Scientist: A phenylalanine stands out at this site, on a strand beside a helix of the target, 1-pyrroline-5-carboxylate dehydrogenase from Gammaproteobacteria. Our binder is a nanobody, numbered sequentially along its chain.

The target sequence is MIKQIFSVDLYIRIYANKYIIRDITNPAAPEQTFESPDAFTTERLLVGRFSVGESVLKNAIKVFCSKKWLTPSPRVLIQPMDMTEGGLSEVEDRLFRELALGAGARKVVIWVGKELSVIEAQEKLDTKG

The starting binder is EVQLVESGGGLVQPGGSLRLSCAASGGTISTFDVGWFRQAPGKEREFVAAIFWSGNTRAYADSVKGRFTISADNSKNTAYLQMNSLKPEDTAVYYCAKIDIYRLSDWGQGTLVTVSS

Folding the sequences together gives this model.
Amino acid sequence: MIKQIFSVDLYIRIYANKYIIRDITNPAAPEQTFESPDAFTTERLLVGRFSVGESVLKNAIKVFCSKKWLTPSPRVLIQPMDMTEGGLSEVEDRLFRELALGAGARKVVIWVGKELSVIEAQEKLDTKG
Amino acid sequence: EVQLVESGGGLVQPGGSLRLSCAASGGTISTFDVGWFRQAPGKEREFVAAIFWSGNTRAYADSVKGRFTISADNSKNTAYLQMNSLKPEDTAVYYCAKIDIYRLSDWGQGTLVTVSS
């Protein structure tokens, strides 16, 4: 039986002007912080300057995908950690999905709520987002 | 095809410094993203630092922030990793590589850094 190609699963928490990313495919690895040199957070939107936020996230994702010879695009779980009171509007949900896809993800799951354990994040990625 | 060759490793005492070099050939260093990675015995290869020319951005593993600095000299077609305040935990073989979202170039032989009394 031919083994499936290995993949990369990322749990991405979005804070004001930074991402904290955990490779949940390799849970022993430490999380990494990627700060944006230019602000992408605006007064009304966590990722209000989309091109800035996308550029930083794209670079961050490259770091995790660079470890393997032939890796398909990652699956990503996005969790906005601010500006989520009352849940995400349709526009915000679309924005986060487009952000992750533009940064190189092949599958995007959005989560709003408590910070997740590795197991919980893996479960979210395995379900229809 | 771009080739990247690491050099500058050695034995250094805790608290010491080293500068690693990543010399590029077959391409121009400023046309692709470059990263340093390391592998300690019995561990998986881990990210250390990167230069991203898009957005003029540098990134560091949290464990090395404030101690390591990545840079490049385009006239020498070379990227550098300045490592200060070295700790025994920094002992590893260090590799530089082109960063790509789907795959890396083949890994080179690396350069060994040993931090020991």
């Amino acid at each position: 039986m031919i083994k499936q190609i290995f993949s990369v699963d990322l749990y991405i928490r979005i804070y004001a002007n930074k991402y904290i990313i955990r490779d949940i495919t390799n849970p022993a690895a430490p999380e990494q912080t990627f700060e944006s040199p230019d602000a992408f957070t605006t007064e009304r939107l966590l990722v209000g300057r989309f091109s800035v936020g996308e550029s930083v996230l794209k670079n961050a994702i490259k770091v995790f995908c660079s470890k393997k010879w032939l890796t398909p695009s990652p699956r990503v779980l996005i969790q906005p950690m601010d500006m989520t009171e009352g849940g995400l509007s349709e526009v915000e949900d679309r924005l986060f999905r487009e952000l992750a896809l533009g940064a190189g993800a092949r599958k995007v799951v959005i989560w709003v709520g408590k910070e997740l354990s590795v197991i919980e994040a893996q479960e979210k990625l395995d379900t229809k987002g | 095809e771009v080739q990247l060759v690491e050099s500058g490793g050695g034995l250094v005492q805790p608290g010491g410094s080293l500068r690693l070099s990543c010399a590029a050939s077959g391409g121009t260093i400023s046309t692709f993203d470059v990263g340093w990675f390391r592998q300690a015995p019995g561990k998986e290869r881990e990210f250390v630092a990167a230069i991203f020319w898009s957005g003029n951005t540098r990134a560091y593993a949290d464990s090395v922030k404030g101690r390591f600095t990545i840079s490049a000299d385009n006239s020498k077609n070379t990227a550098y990793l300045q490592m200060n305040s070295l700790k025994p935990e920094d002992t590893a073989v260090y590799y530089c590589a082109k960063i790509d979202i789907y795959r890396l170039s083949d890994w080179g032989q690396g350069t060994l850094v040993t931090v020991s009394s």

Colleague: Every structure and binding effect here comes from computation, not experiment. Each variant is compared with the parent sequence, the best design so far.

Scientist: Should D33->F, in the binder's CDR1, be considered a gain-of-binding variant?

Colleague: The starting binder has no reliable pose, so D33 has no known partner. And no, it loses predicted binding. The variant is also unsettled, leaving the comparison tentative and unexplained.

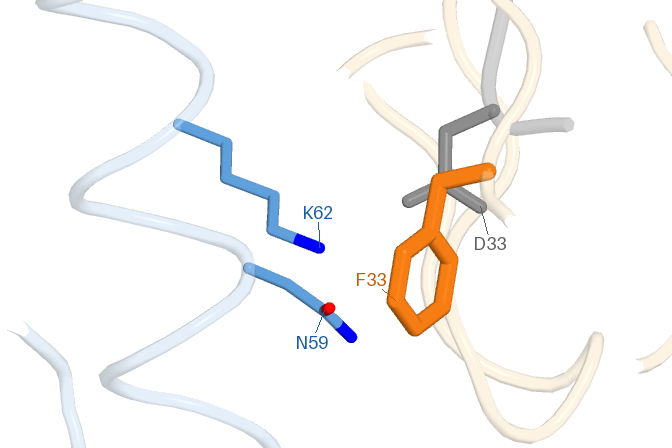
D33->F near target N59 and K62, with the old side chain gray, the new one orange and target residues blue. Only one of the repeated predictions is pictured each time, with dashes for its possible hydrogen bonds; a bond that most other predictions lack is treated as absent in the text.

Scientist: Is binding preserved, improved, or reduced following F52->M, in CDR2?

Colleague: F52's contacts are likewise uncertain. Predicted binding is reduced, and the flexible methionine yields no trustworthy pose.

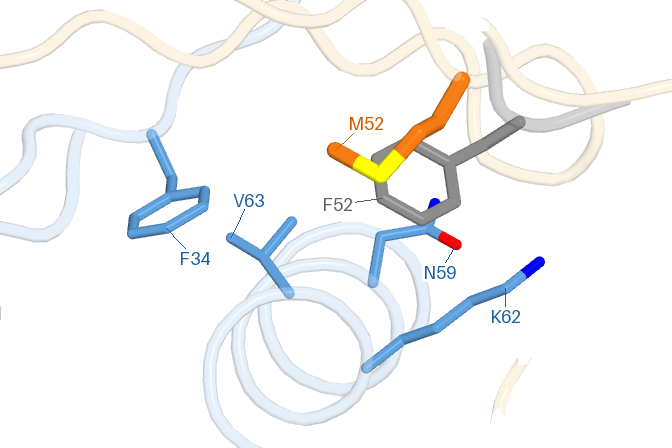
F52->M with target F34, N59, K62 and V63.

Scientist: Does S54->M, also in CDR2, leave affinity intact?

Colleague: S54 has no established contacts in the parent sequence. Predicted affinity drops, though without a dependable pose I cannot say why.

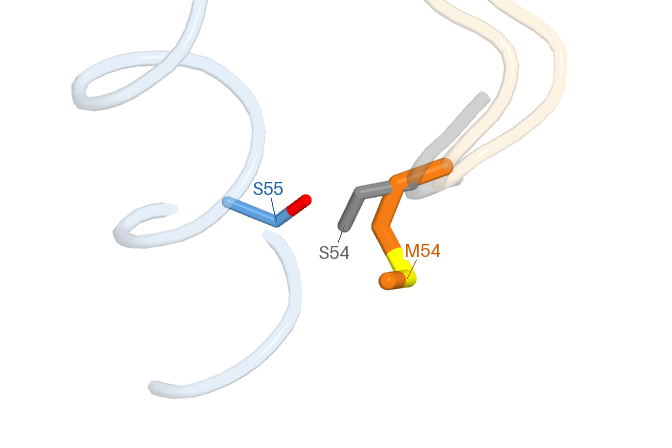
S54->M with target S55.

Scientist: Say we engineer F52->K into the binder. Gain, loss, or no real change?

Colleague: This trades the same unplaced ring for a positive charge. The prediction is a loss, with the binding mode still unresolved.

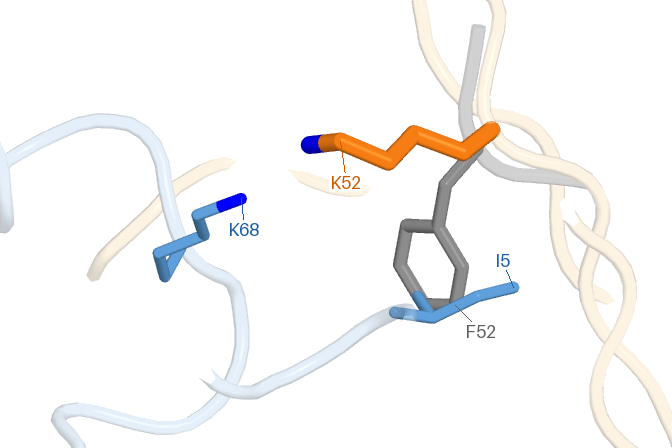
F52->K with target I5 and K68, the old binder overlaid on the new pose.

Scientist: How does D33->S look for binding?

Colleague: It removes an acid whose partners are uncertain. The outlook is poor: modelled binding deteriorates, and no firm pose emerges.

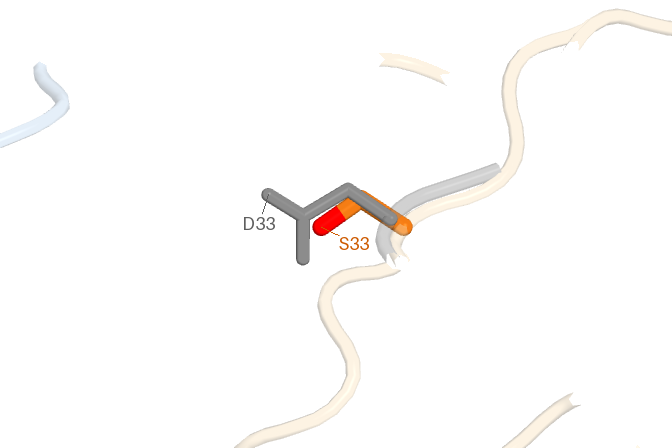
D33->S, the old binder overlaid on the new pose, with no target residue close enough to draw.

Scientist: Does D33->E count as a gain?

Colleague: It lengthens that unplaced side chain and keeps its charge. No, it loses predicted binding. Charge alone may not suffice, but both poses are doubtful.

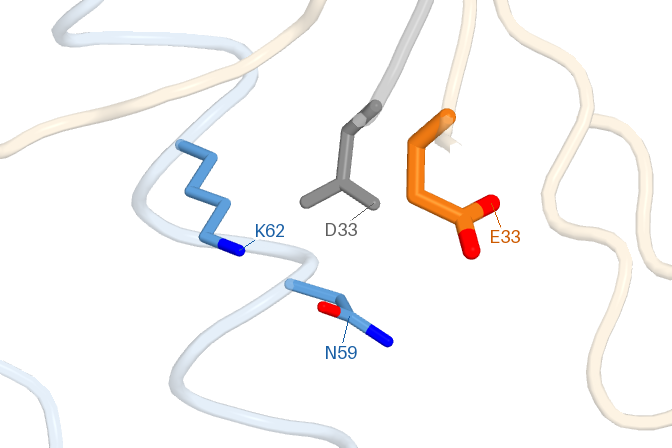
D33->E with target N59 and K62.

Scientist: Does G55->P, in CDR2, preserve, improve, or reduce binding?

Colleague: G55 has no assignable contacts either. Predicted binding improves, and a credible pose appears, with the proline against target P37 and S55. Proline probably stiffens the loop while offering a small nonpolar surface. This becomes the parent sequence.

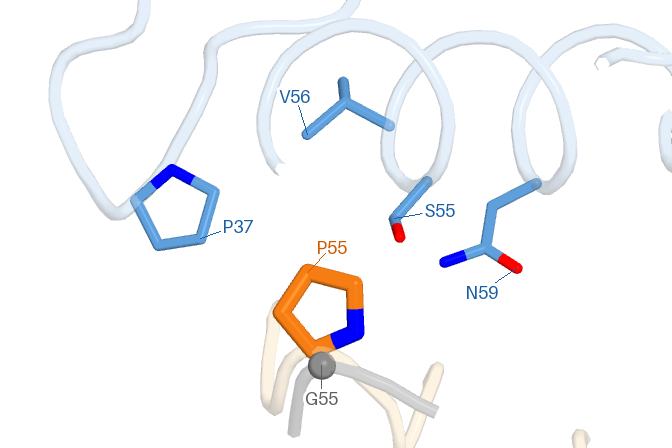
G55->P with target P37, S55, V56 and N59.

Scientist: Is affinity intact after D33->I?

Colleague: In the new parent sequence, D33 forms a salt bridge with target K62. Predicted affinity drops sharply, and the pose becomes unreliable. Isoleucine cannot pair with lysine, which may remove an anchor this pose needs.

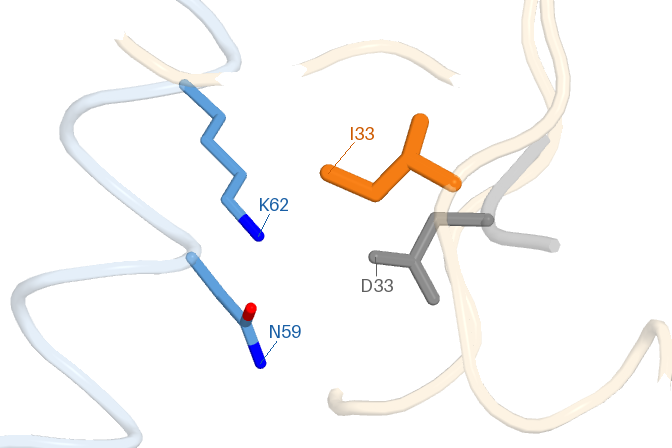
D33->I with target N59 and K62.

Scientist: Say we put A59->W into CDR2. Gain, loss, or no real change?

Colleague: A59 rests against target F34, that phenylalanine on the strand. The prediction is a large gain. Tryptophan packs against target F34, V56, N59 and A60 and hydrogen-bonds to the backbone of E35. Its broad ring seems to fill space between strand and helix that alanine leaves empty. That apparently outweighs losing the binder's D33 salt bridge and the contact of P55 with target S55. We carry it forward.

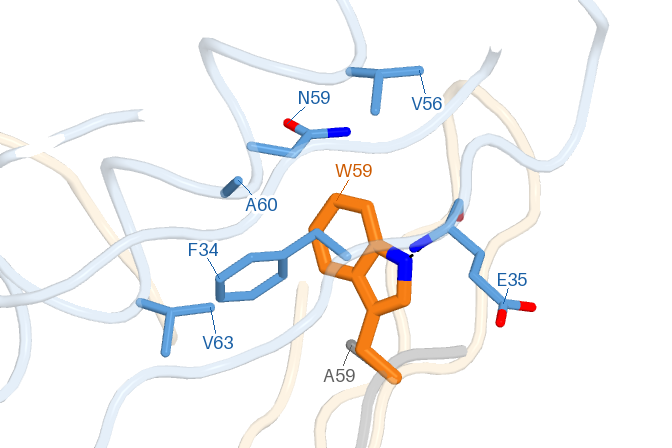
A59->W with target F34, E35, V56, N59, A60 and V63.

Scientist: How does F52->Y look?

Colleague: F52 now lies against N59 and V63 on the target helix. The change looks poor, as computed binding deteriorates. Tyrosine keeps touching N59 and hydrogen-bonds to its backbone, but leaves V63. The polar bond evidently does not repay the lost hydrophobic contact.

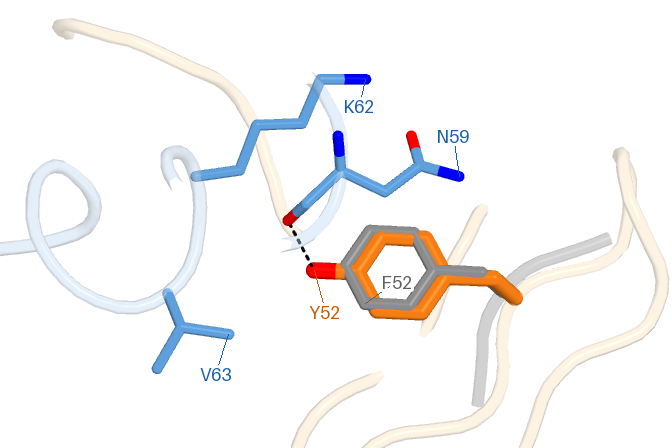
F52->Y with target N59, K62 and V63.

Scientist: Should F52->W be considered a gain-of-binding variant?

Colleague: It enlarges the ring that meets target N59 and V63. No, it loses a great deal of predicted binding. Tryptophan touches N59 and K62 but misses V63, perhaps because it is too bulky to sit where phenylalanine does.

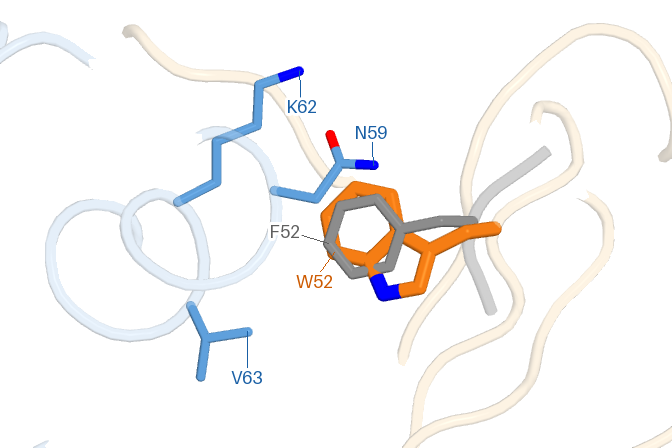
F52->W with target N59, K62 and V63.

Scientist: Is binding preserved, improved, or reduced following Y102->Q, in CDR3?

Colleague: Y102 touches target G104 and hydrogen-bonds to its backbone. Predicted binding is preserved. Glutamine only grazes target W69, so the tyrosine's contacts seem to contribute little here. With no advantage, the parent sequence stays.

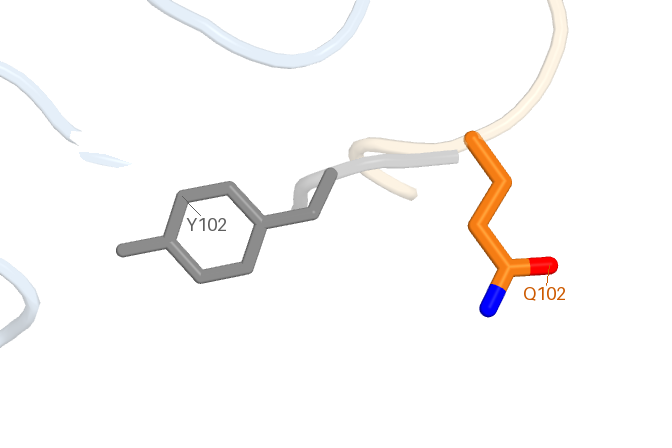
Y102->Q, the old binder overlaid on the new pose, with no target residue close enough to draw.

Scientist: Does T57->F, in CDR2, leave affinity intact?

Colleague: T57 sits against target P37. No, predicted affinity drops. Phenylalanine still touches that proline, while binder F37 gains target S66 and binder D62 gains target Q32 and T33. However, binder F52 loses target V63, P55 loses target P37, and the backbone of S54 loses its hydrogen bond to target N59. The larger ring probably displaces CDR2.

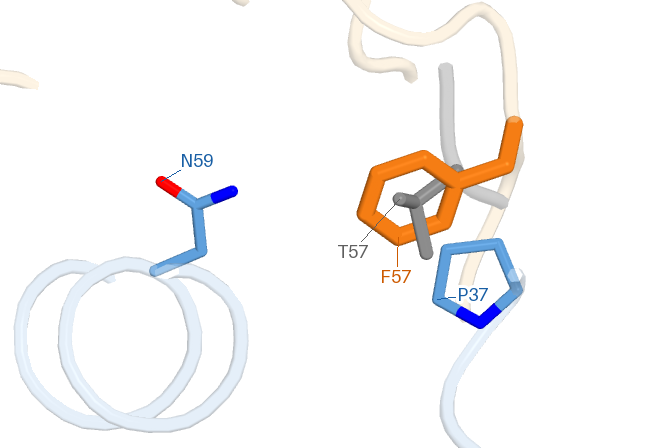
T57->F with target P37 and N59.

Scientist: Say we make W59->Q. Gain, loss, or no real change?

Colleague: W59 spans target F34, V56, N59 and A60 and bonds to the E35 backbone. A large loss is predicted. Glutamine keeps F34 and the hydrogen bond but gives up the helix contacts. Binder D33 regains its salt bridge with target K62, and binder D62 touches target Q32, yet neither compensates. This suggests that tryptophan's value lies mainly in its packing.

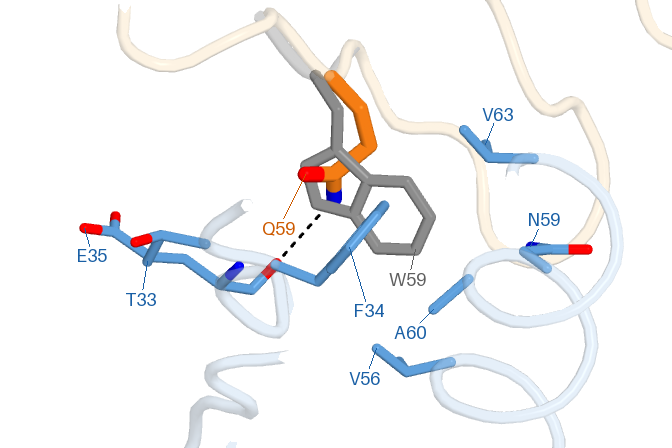
W59->Q with target T33, F34, E35, V56, N59, A60 and V63.

Scientist: How does F52->V look for binding?

Colleague: It puts a small branched side chain in place of the ring on target N59 and V63. Very poor: modelled binding deteriorates steeply, and no convincing pose remains. Valine may be too short to cover that surface.

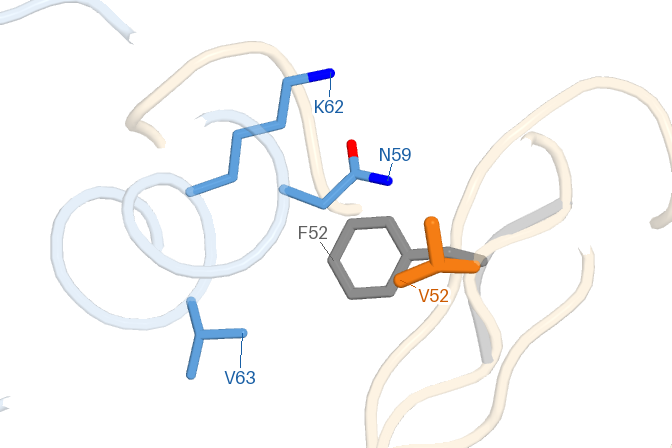
F52->V with target N59, K62 and V63, the variant overlaid on the earlier design's pose.

Scientist: Is R103->G, in CDR3, a gain-of-binding variant?

Colleague: R103 makes no consistent contact with the target. Yes, it gains predicted binding. Glycine only brushes target K62 and C65, but binder F37 and L104 now pack against target V63, and binder D100 forms a salt bridge with target K67. Removing a bulky positive side chain near those lysines may let a more flexible loop settle closer. This becomes the parent sequence.

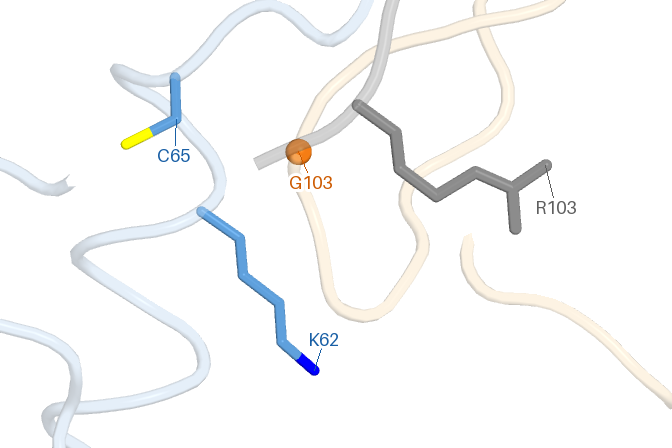
R103->G with target K62 and C65.

Scientist: Does F52->L preserve, improve, or reduce binding?

Colleague: F52 still contacts target N59 and V63. Predicted binding is greatly reduced, and the pose is no longer dependable. Leucine is also hydrophobic, so the flat shape of phenylalanine probably matters.

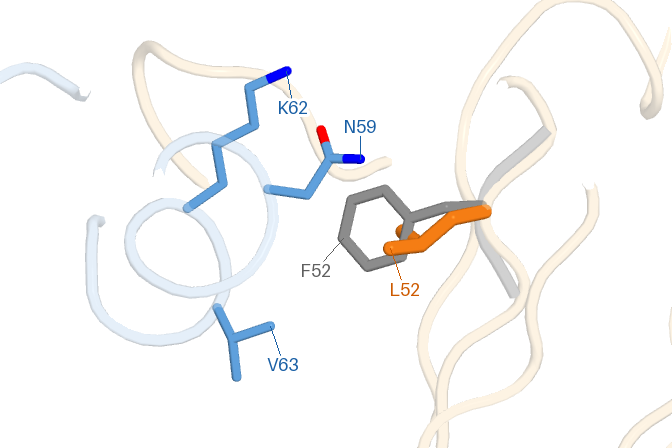
F52->L with target N59, K62 and V63, the variant overlaid on the earlier design's pose.

Scientist: Which design comes out best overall?

Colleague: The one combining G55->P, A59->W and R103->G. It has a confidently modelled interface and far better predicted binding than the start.

Its sequence is EVQLVESGGGLVQPGGSLRLSCAASGGTISTFDVGWFRQAPGKEREFVAAIFWSPNTRWYADSVKGRFTISADNSKNTAYLQMNSLKPEDTAVYYCAKIDIYGLSDWGQGTLVTVSS

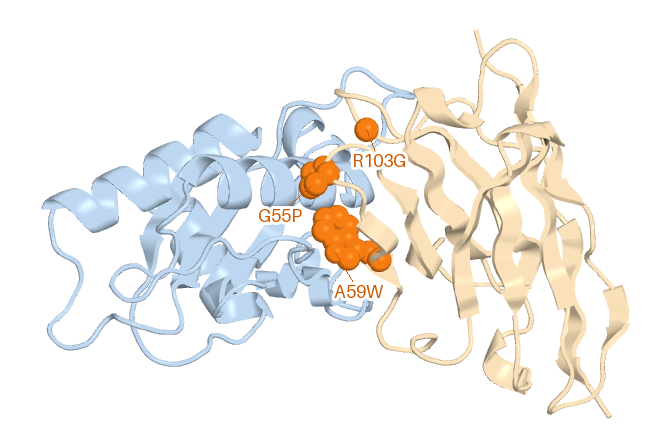
The final complex, with the target pale blue, the binder pale orange and side chains that differ from the start as orange spheres.

Scientist: So what does this target want from a binder?

Colleague: The predictions favor nonpolar packing along its helix and neighboring strand. Binder position 59 wants a broad aromatic, with tryptophan reaching from target F34 to V56, N59 and A60. Position 52 wants phenylalanine against target N59 and V63, and binder F37, F47 and L104 also cover V63. Compact P55 and T57 suit target P37.

Polar contacts complete the modelled interface. Binder D62 hydrogen-bonds to target Q32 and T33, and the backbone of binder S54 to target N59. In CDR3, glycine is favored over arginine at 103, with D100 pairing with target K67 and L104 making backbone bonds to target C65 and K67.

The predictions argue against extra bulk at 57, a small or slender residue at 59, and every replacement tried at 52. Aspartate also beats each alternative tried at 33, although its salt bridge is absent from the final design. Above all, avoid trading well-fitted packing for a hydrogen bond or salt bridge.